A binder for this site has to cover exposed aliphatic and aromatic side chains while accommodating the lysines and small polar residues among them, whose charges and hydrogen-bonding groups are costly to bury without a partner. The site spans helices and loops of a molluscan protein containing a cytosolic fatty-acid binding protein domain, and the binder is a nanobody. Nothing here is measured in a laboratory: all structures and outcomes are computed predictions.

Target sequence: MAEKFVGHWKLEKSDNFDEYMKSMGVNVILRKVGNSITNYEEIRVDGDNWEIYITSTFKNQTLKFKLGEEIDETTMDGRKCKSTFTFEDNKLIQIQKGIKSGECDSHMARHIEGDDTLICTFRNIQKDIATVRTFKRYTP

Starting nanobody: QVQLQESGGGLVQAGGSLRLSCAVSGISVSKLIVYWYRQAPGKQRELVAIIILDDFSAYADSAKGRFTISRDNTKNTVYLQMDNLKPEDTAVYYCNADFGSGSYWGQGTQVTVSS

Structure prediction before any mutation:
């Protein structure tokens, strides 16, 4: 089932993304950028080893991880975090923990609907504010 | 060596205009994400404008409709056009640029708006 995540994905729509970013402390200007750009994700899977390449006209991010192993992450808005990924019930779950005192944590779930839709549900754990971002499979 | 140098600051009366320049050397400005920050005495530095790789721009609410950020690849320069200036706009203005994981800062230019 993890194989269904493999491929190229283009952001089609976002629901509540501005409120989620605001809850995570993202500056208003960077939220305007985030609301305006289209993101792409390329996902590769080799057993427990995953790679997610996130690209846009703002910044690019590469997440390379092994399930269950914590990594250091810098978010596109510049927050430094610790993230651990697990694969449960056909979902890729990321727990992204803020490093600085007072920063919120995020529960970030990715799952596949049908063969062509990647659903990303990101939730501020402390404030219980969530966004749903819908990606469609595409051929680059 | 990537370097940024601001210019164009000065003293202006309320309602007037200034154009700030951020001259870039060492890399093409077309590869940069460029930010304008400002810092008034005794206040925290605040982001006022951004221009990203496809020239999409965004502004702080206090600057919206009055400030315009733009890129001139021929002159390798980013501009901040500031119109209808207010005394509250008085600050040192800094340009900041990102390229990959690198971040580069200018030394700042003073803008003073008198009533």
């Amino acid at each position: 089932m993890a194989e269904k995540f493999v491929g190229h994905w283009k952001l089609e729509k976002s629901d509540n993304f501005d409120e989620y970013m605001k809850s995570m402390g993202v500056n208003v200007i960077l939220r305007k950028v985030g609301n305006s750009i289209t993101n792409y994700e390329e996902i590769r899977v080799d057993g427990d080893n995953w790679e997610i390449y996130i690209t846009s006209t703002f910044k690019n991010q590469t997440l390379k991880f092994k399930l269950g192993e914590e990594i250091d992450e810098t978010t596109m808005d510049g927050r430094k975090c610790k993230s651990t990924f697990t694969f449960e019930d056909n979902k890729l779950i990321q727990i992204q923990k803020g490093i600085k005192s007072g920063e919120c944590d995020s529960h970030m779930a990715r799952h596949i609907e049908g063969d062509d839709t990647l659903i990303c549900t990101f939730r501020n754990i402390q404030k219980d504010i969530a966004t749903v971002r819908t990606f469609k499979r595409y051929t680059p | 060596q990537v370097q940024l140098q601001e210019s164009g600051g000065g003293l202006v009366q309320a309602g007037g205009s200034l154009r700030l320049s951020c001259a870039v050397s060492g890399i093409s400005v077309s590869k940069l994400i460029v930010y304008w920050y400002r810092q008034a005495p005794g206040k925290q530095r605040e982001l006022v404008a951004i221009i990203i790789l496809d020239d999409f721009s965004a502004y702080a609410d206090s600057a919206k409709g009055r400030f315009t950020i733009s890129r001139d690849n021929t002159k390798n320069t980013v501009y901040l056009q500031m119109d209808n200036l207010k005394p509250e706009d008085t600050a040192v203005y800094y340009c900041n640029a990102d390229f990959g994981s690198g971040s580069y800062w200018g030394q700042g230019t003073q803008v003073t708006v008198s009533s």

Residues are numbered sequentially along each chain, not by an antibody scheme. In the starting model, the nanobody's CDR2 residues I50, I52 and F56 together cover target I29, K32, V33 and S36 on a helix and T57 and F58 on a loop. Binder D61 and D98 form salt bridges with target K32 and K59, respectively.

The substitution D54Y, in CDR2, comes out far behind the starting design in the prediction. The aspartate lies against target T57 and hydrogen-bonds to it, whereas the tyrosine variant cannot be placed on the target with confidence. A bulky ring is probably a poor replacement for a short hydrogen-bond acceptor here.

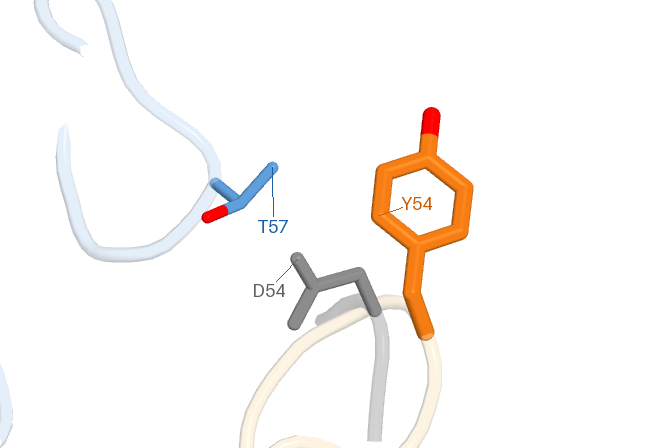
D54Y is shown with target T57, with the old side chain in gray, the new one in orange and the target in blue. The close-ups each come from a single predicted structure, whose polar contacts are dashed; the discussion ignores those that don't recur across predictions.

Combining I50Y, I52M and F56N in CDR2 is predicted to weaken binding greatly. Originally I50 rests on target I29 and V33, I52 on V33, T57 and F58, and F56 on K32, V33 and S36. The variant has no reliable binding mode. Reshaping so much of the nonpolar cover over V33 is a plausible cause, though no single substitution can be blamed.

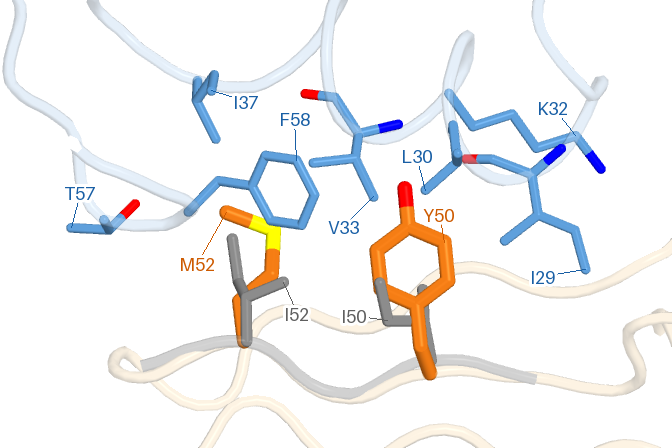
I50Y and I52M are shown with the variant laid onto the earlier design's pose, beside target I29, L30, K32, V33, I37, T57 and F58.

A variant carrying I50M and I52T also falls far behind in the prediction. The two isoleucines meet over target V33, and without them the modelled complex is uncertain. Methionine is more flexible and threonine smaller and more polar, so either could loosen the fit.

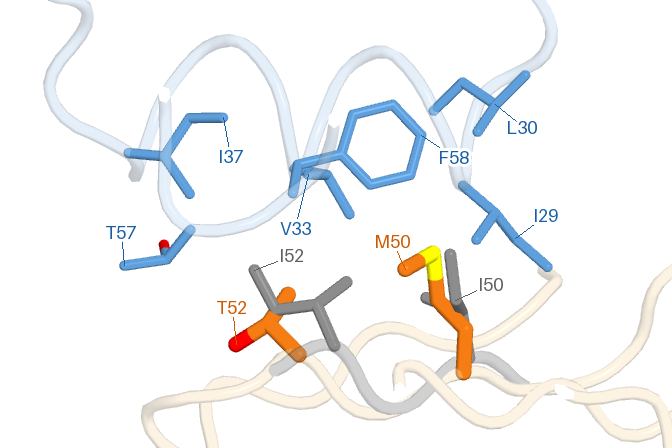
I50M and I52T are shown with target I29, L30, V33, I37, T57 and F58.

I52T alone is predicted to weaken binding sharply. Where isoleucine reaches target V33, T57 and F58, threonine retains only F58. Binder Y35 gains a hydrogen bond to target K59 and binder I50 gains contact with F58, but these do not compensate. Position 52 appears to need enough hydrocarbon to span the helix and the loop.

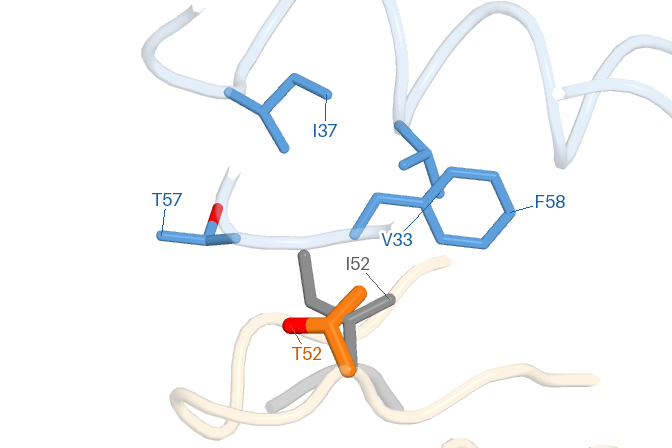
I52T is shown with target V33, I37, T57 and F58.

With D54N, the design comes out behind in the prediction. Asparagine still sits against target T57 but loses the hydrogen bond. Because the two side chains are nearly the same size, the result suggests that the carboxylate itself matters. Keeping the shape may explain why the penalty is milder than with tyrosine.

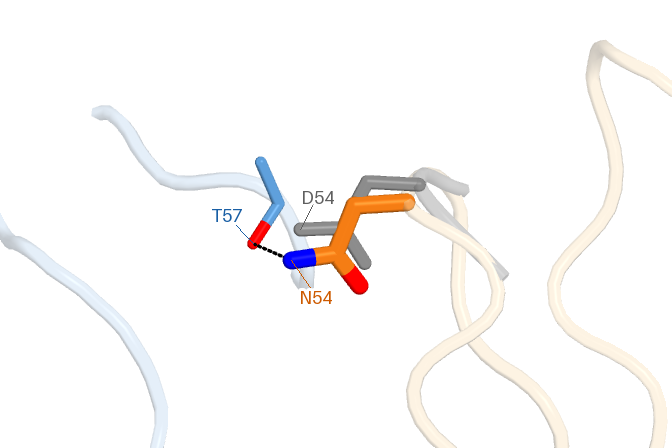
D54N is shown beside target T57.

Predicted binding drops steeply when I50A and L53M in CDR2 are joined by D98E in CDR3. In the starting design, I50 covers target I29 and V33, L53 touches T57 and shares a backbone hydrogen bond with it, and D98 pairs with K59. No dependable arrangement emerges for the variant. Alanine removes nonpolar bulk and glutamate lengthens the reach of the charge, but the three effects cannot be separated.

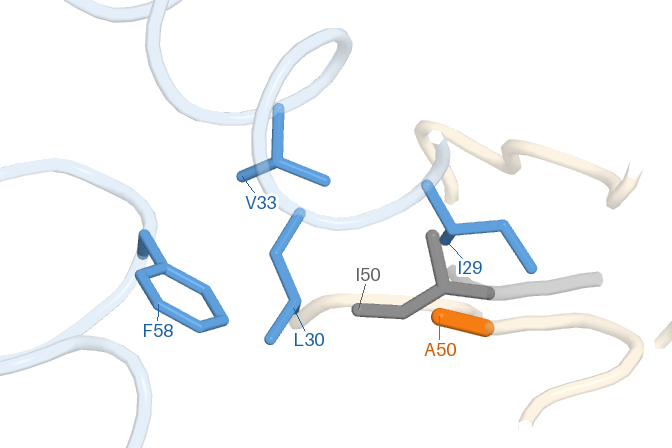
I50A is shown with target I29, L30, V33 and F58.

The CDR1 substitution Y35N is predicted to weaken binding. Tyrosine only grazes target L30, F58 and K59, and asparagine makes no lasting contact. Even a loosely engaged ring seems useful here, perhaps because it fills space that a short amide leaves open.

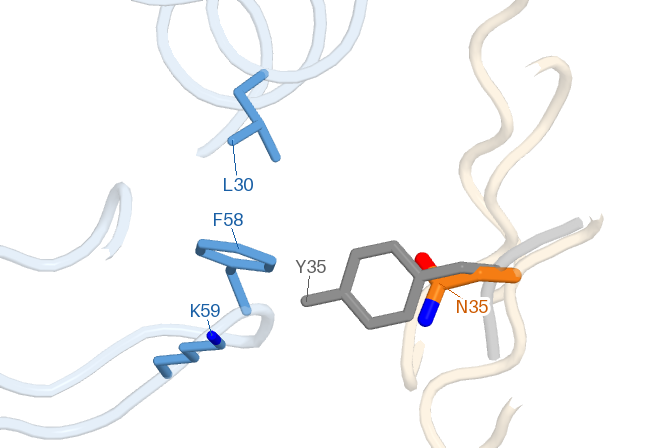
Y35N is shown with target L30, F58 and K59.

S101T, in CDR3, leaves the prediction essentially unchanged. Neither serine nor threonine engages the target consistently, so the added methyl group presumably has little to act on. The substitution is not kept, and the starting nanobody remains the best design so far.

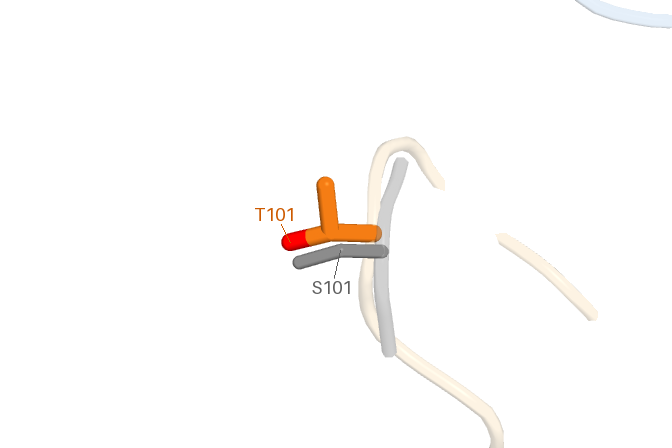
S101T is shown, with no target residue near enough to be drawn.

The pair L53I in CDR2 and G102S in CDR3 comes out ahead in the prediction. Leucine contacts target T57 and makes a backbone hydrogen bond with it, while isoleucine only brushes T57 in this model. Position 102 has no stable contact before or after. The contacts do not explain the gain, and neither substitution can be credited alone. Both are carried forward in the best design so far.

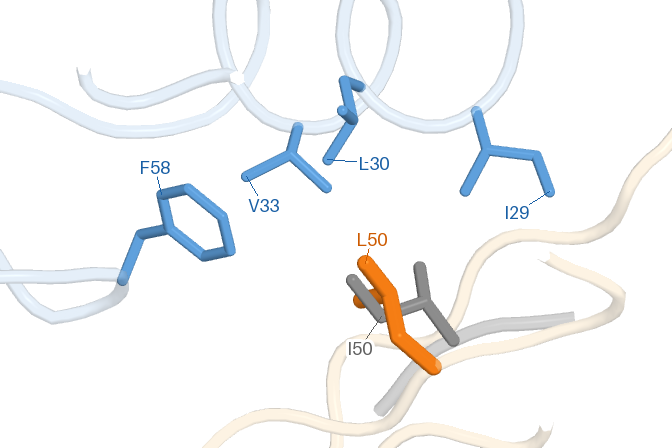
I50L is shown with target I29, L30, V33 and F58.

That close-up of I50L belongs to a variant tried just before L53I and G102S, in which I50L and L53M together are predicted to bind far more weakly than the starting design. The original I50 lies on target I29 and V33 and L53 on T57, whereas the variant finds no convincing placement. Both replacements remain nonpolar, which suggests that shape matters as well as hydrophobicity at one or both positions.

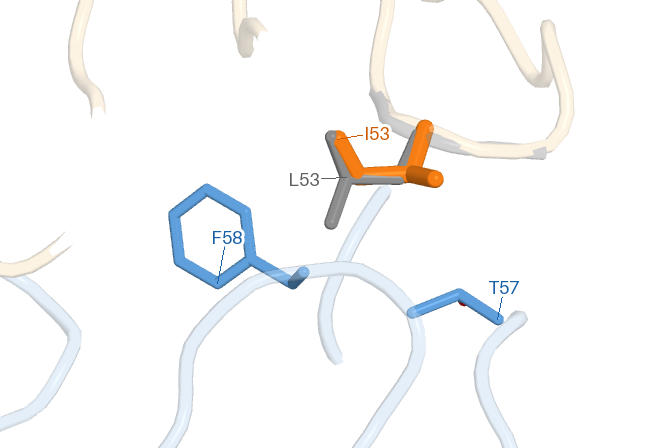
L53I is shown with target T57 and F58.

Adding S28A and I33T in CDR1 and Y59S in CDR2 to the design carrying L53I and G102S is predicted to strengthen binding. Binder I33 lies against target F58 and K59, while T33 keeps the F58 contact and hydrogen-bonds to that residue's backbone. Position 59 loses a backbone hydrogen bond to target K32 and only skims I29 and K32, and position 28 stays out of steady contact. Binder Y35 also settles onto target F58, and framework L47 onto L30. The new hydrogen bond is a plausible contributor, although no variant isolates it. All three substitutions join the best design so far.

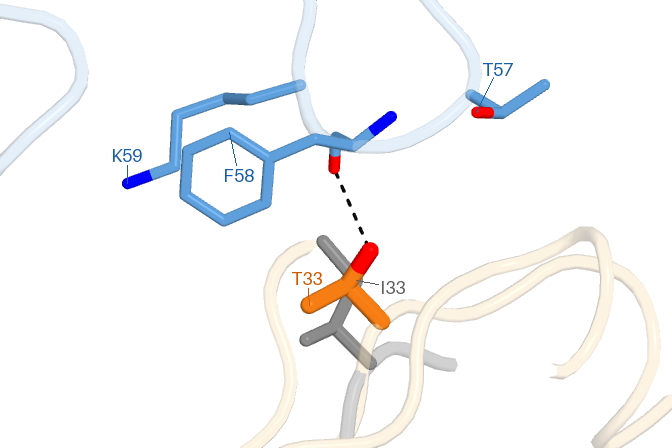
I33T is shown with target T57, F58 and K59.

In this background, I52T comes out far behind in the prediction. Threonine now holds target V33 and F58 but loses T57. Since the penalty is large whether or not V33 stays in reach, the size and nonpolar character of isoleucine probably matter more than any one contact.

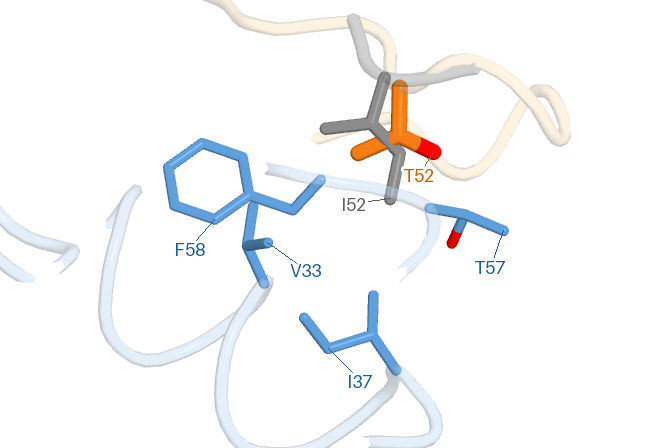
I52T is shown beside target V33, I37, T57 and F58.

S59Y together with D98Y is predicted to weaken binding markedly. The restored Y59 touches target I29 and K32 as lightly as serine does. Y98 lies against target K59 but cannot form the salt bridge, and binder K64 comes close to the like charge of target K32. Poorer electrostatics is a reasonable explanation, though the two substitutions are not tested apart.

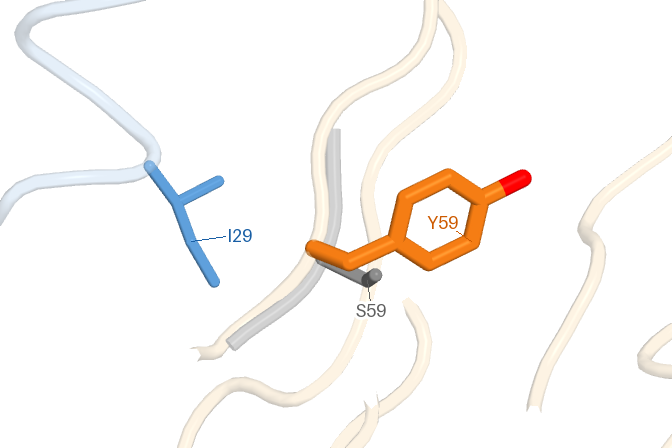
S59Y is shown with target I29.

Y35L puts the design far behind in the prediction. In the best design so far, the tyrosine rests on target F58 and hydrogen-bonds to K59, while leucine has no persistent contact. With both asparagine and leucine losing touch with the target, the position seems to depend on the reach of the ring, its hydroxyl or both.

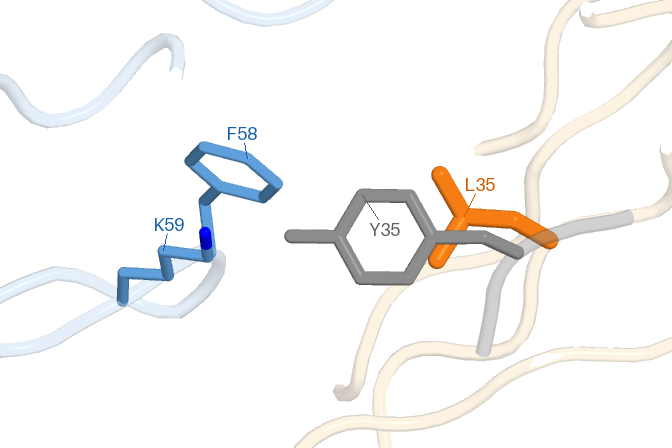
Y35L is shown with target F58 and K59.

A large loss in predicted binding follows from Y35D, I50T and D98Q, one in each CDR. D35 gives up the tyrosine's contacts with target F58 and K59. T50 keeps target I29 but loses V33 and F58, and Q98 touches K59 without a salt bridge. Nonpolar coverage and charge pairing are both reduced, and their shares in the loss are unknown.

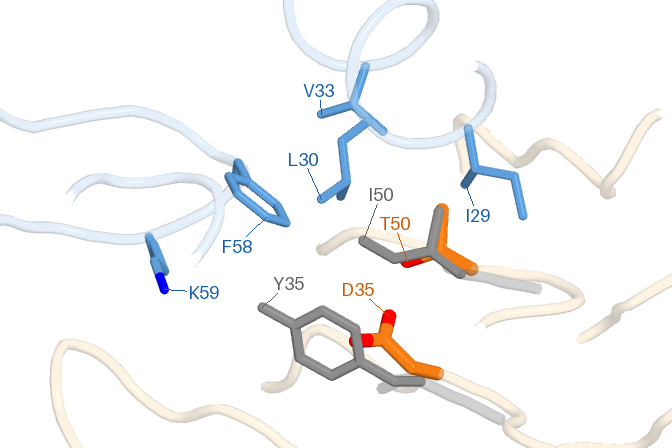
I50T and Y35D are shown with target I29, L30, V33, F58 and K59.

The CDR2 substitution D55G comes out ahead in the prediction and is kept. Neither residue has a steady partner on the target, so direct contacts do not account for the result. Glycine may let the loop turn more easily, or removing a charge next to binder D54 may help.

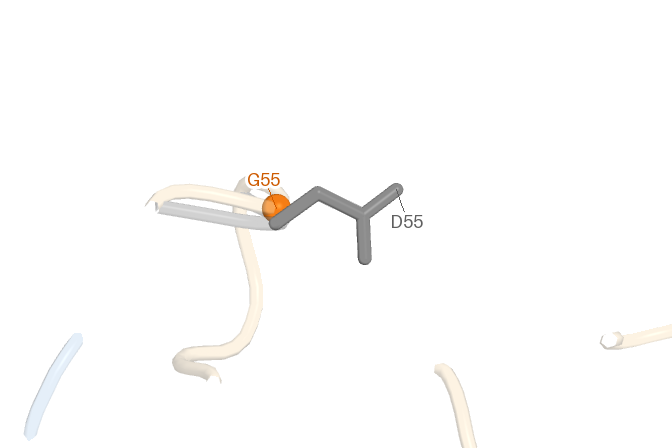
D55G is shown, with no target residue close enough to be drawn.

The best design overall carries S28A, I33T, L53I, D55G, Y59S and G102S. It is far ahead of the starting nanobody in the prediction, with a confidently modelled interface. In this model, binder I53 contacts target T57 and makes the backbone hydrogen bond, and framework A60 lies on target I29. Binder Y35 remains on F58, without the hydrogen bond to K59.

Final nanobody: QVQLQESGGGLVQAGGSLRLSCAVSGIAVSKLTVYWYRQAPGKQRELVAIIIIDGFSASADSAKGRFTISRDNTKNTVYLQMDNLKPEDTAVYYCNADFGSSSYWGQGTQVTVSS

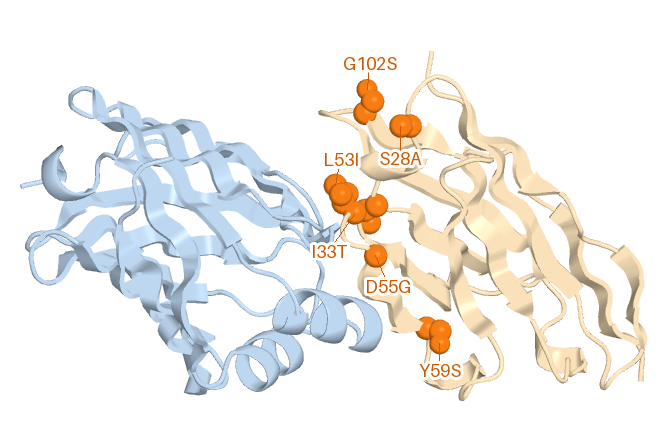
The whole final complex is shown with the target in pale blue, the binder in pale orange and the side chains that differ from the start as orange spheres.

The predictions favor a closely fitted nonpolar surface over target I29, L30, V33 and F58. The binder supplies it with isoleucines at 50 and 52, tyrosine at 35, phenylalanine at 56 and leucine at 47. The evidence is most direct for I52 and Y35, since I50 and F56 change only alongside other residues and L47 is never varied. Around this patch, the favored design places short polar side chains: D54 for target T57, T33 for the backbone of F58, and D61 and D98 for K32 and K59. Glycine is preferred to aspartate at binder position 55, although it makes no steady contact. The changes to avoid, by these predictions, are a smaller polar residue at 52, loss of the ring at 35 and loss of the carboxylate at 54. Replacing binder I50 or D98 also looks risky, as every combination that does so falls far behind, even when the replacement is chemically similar.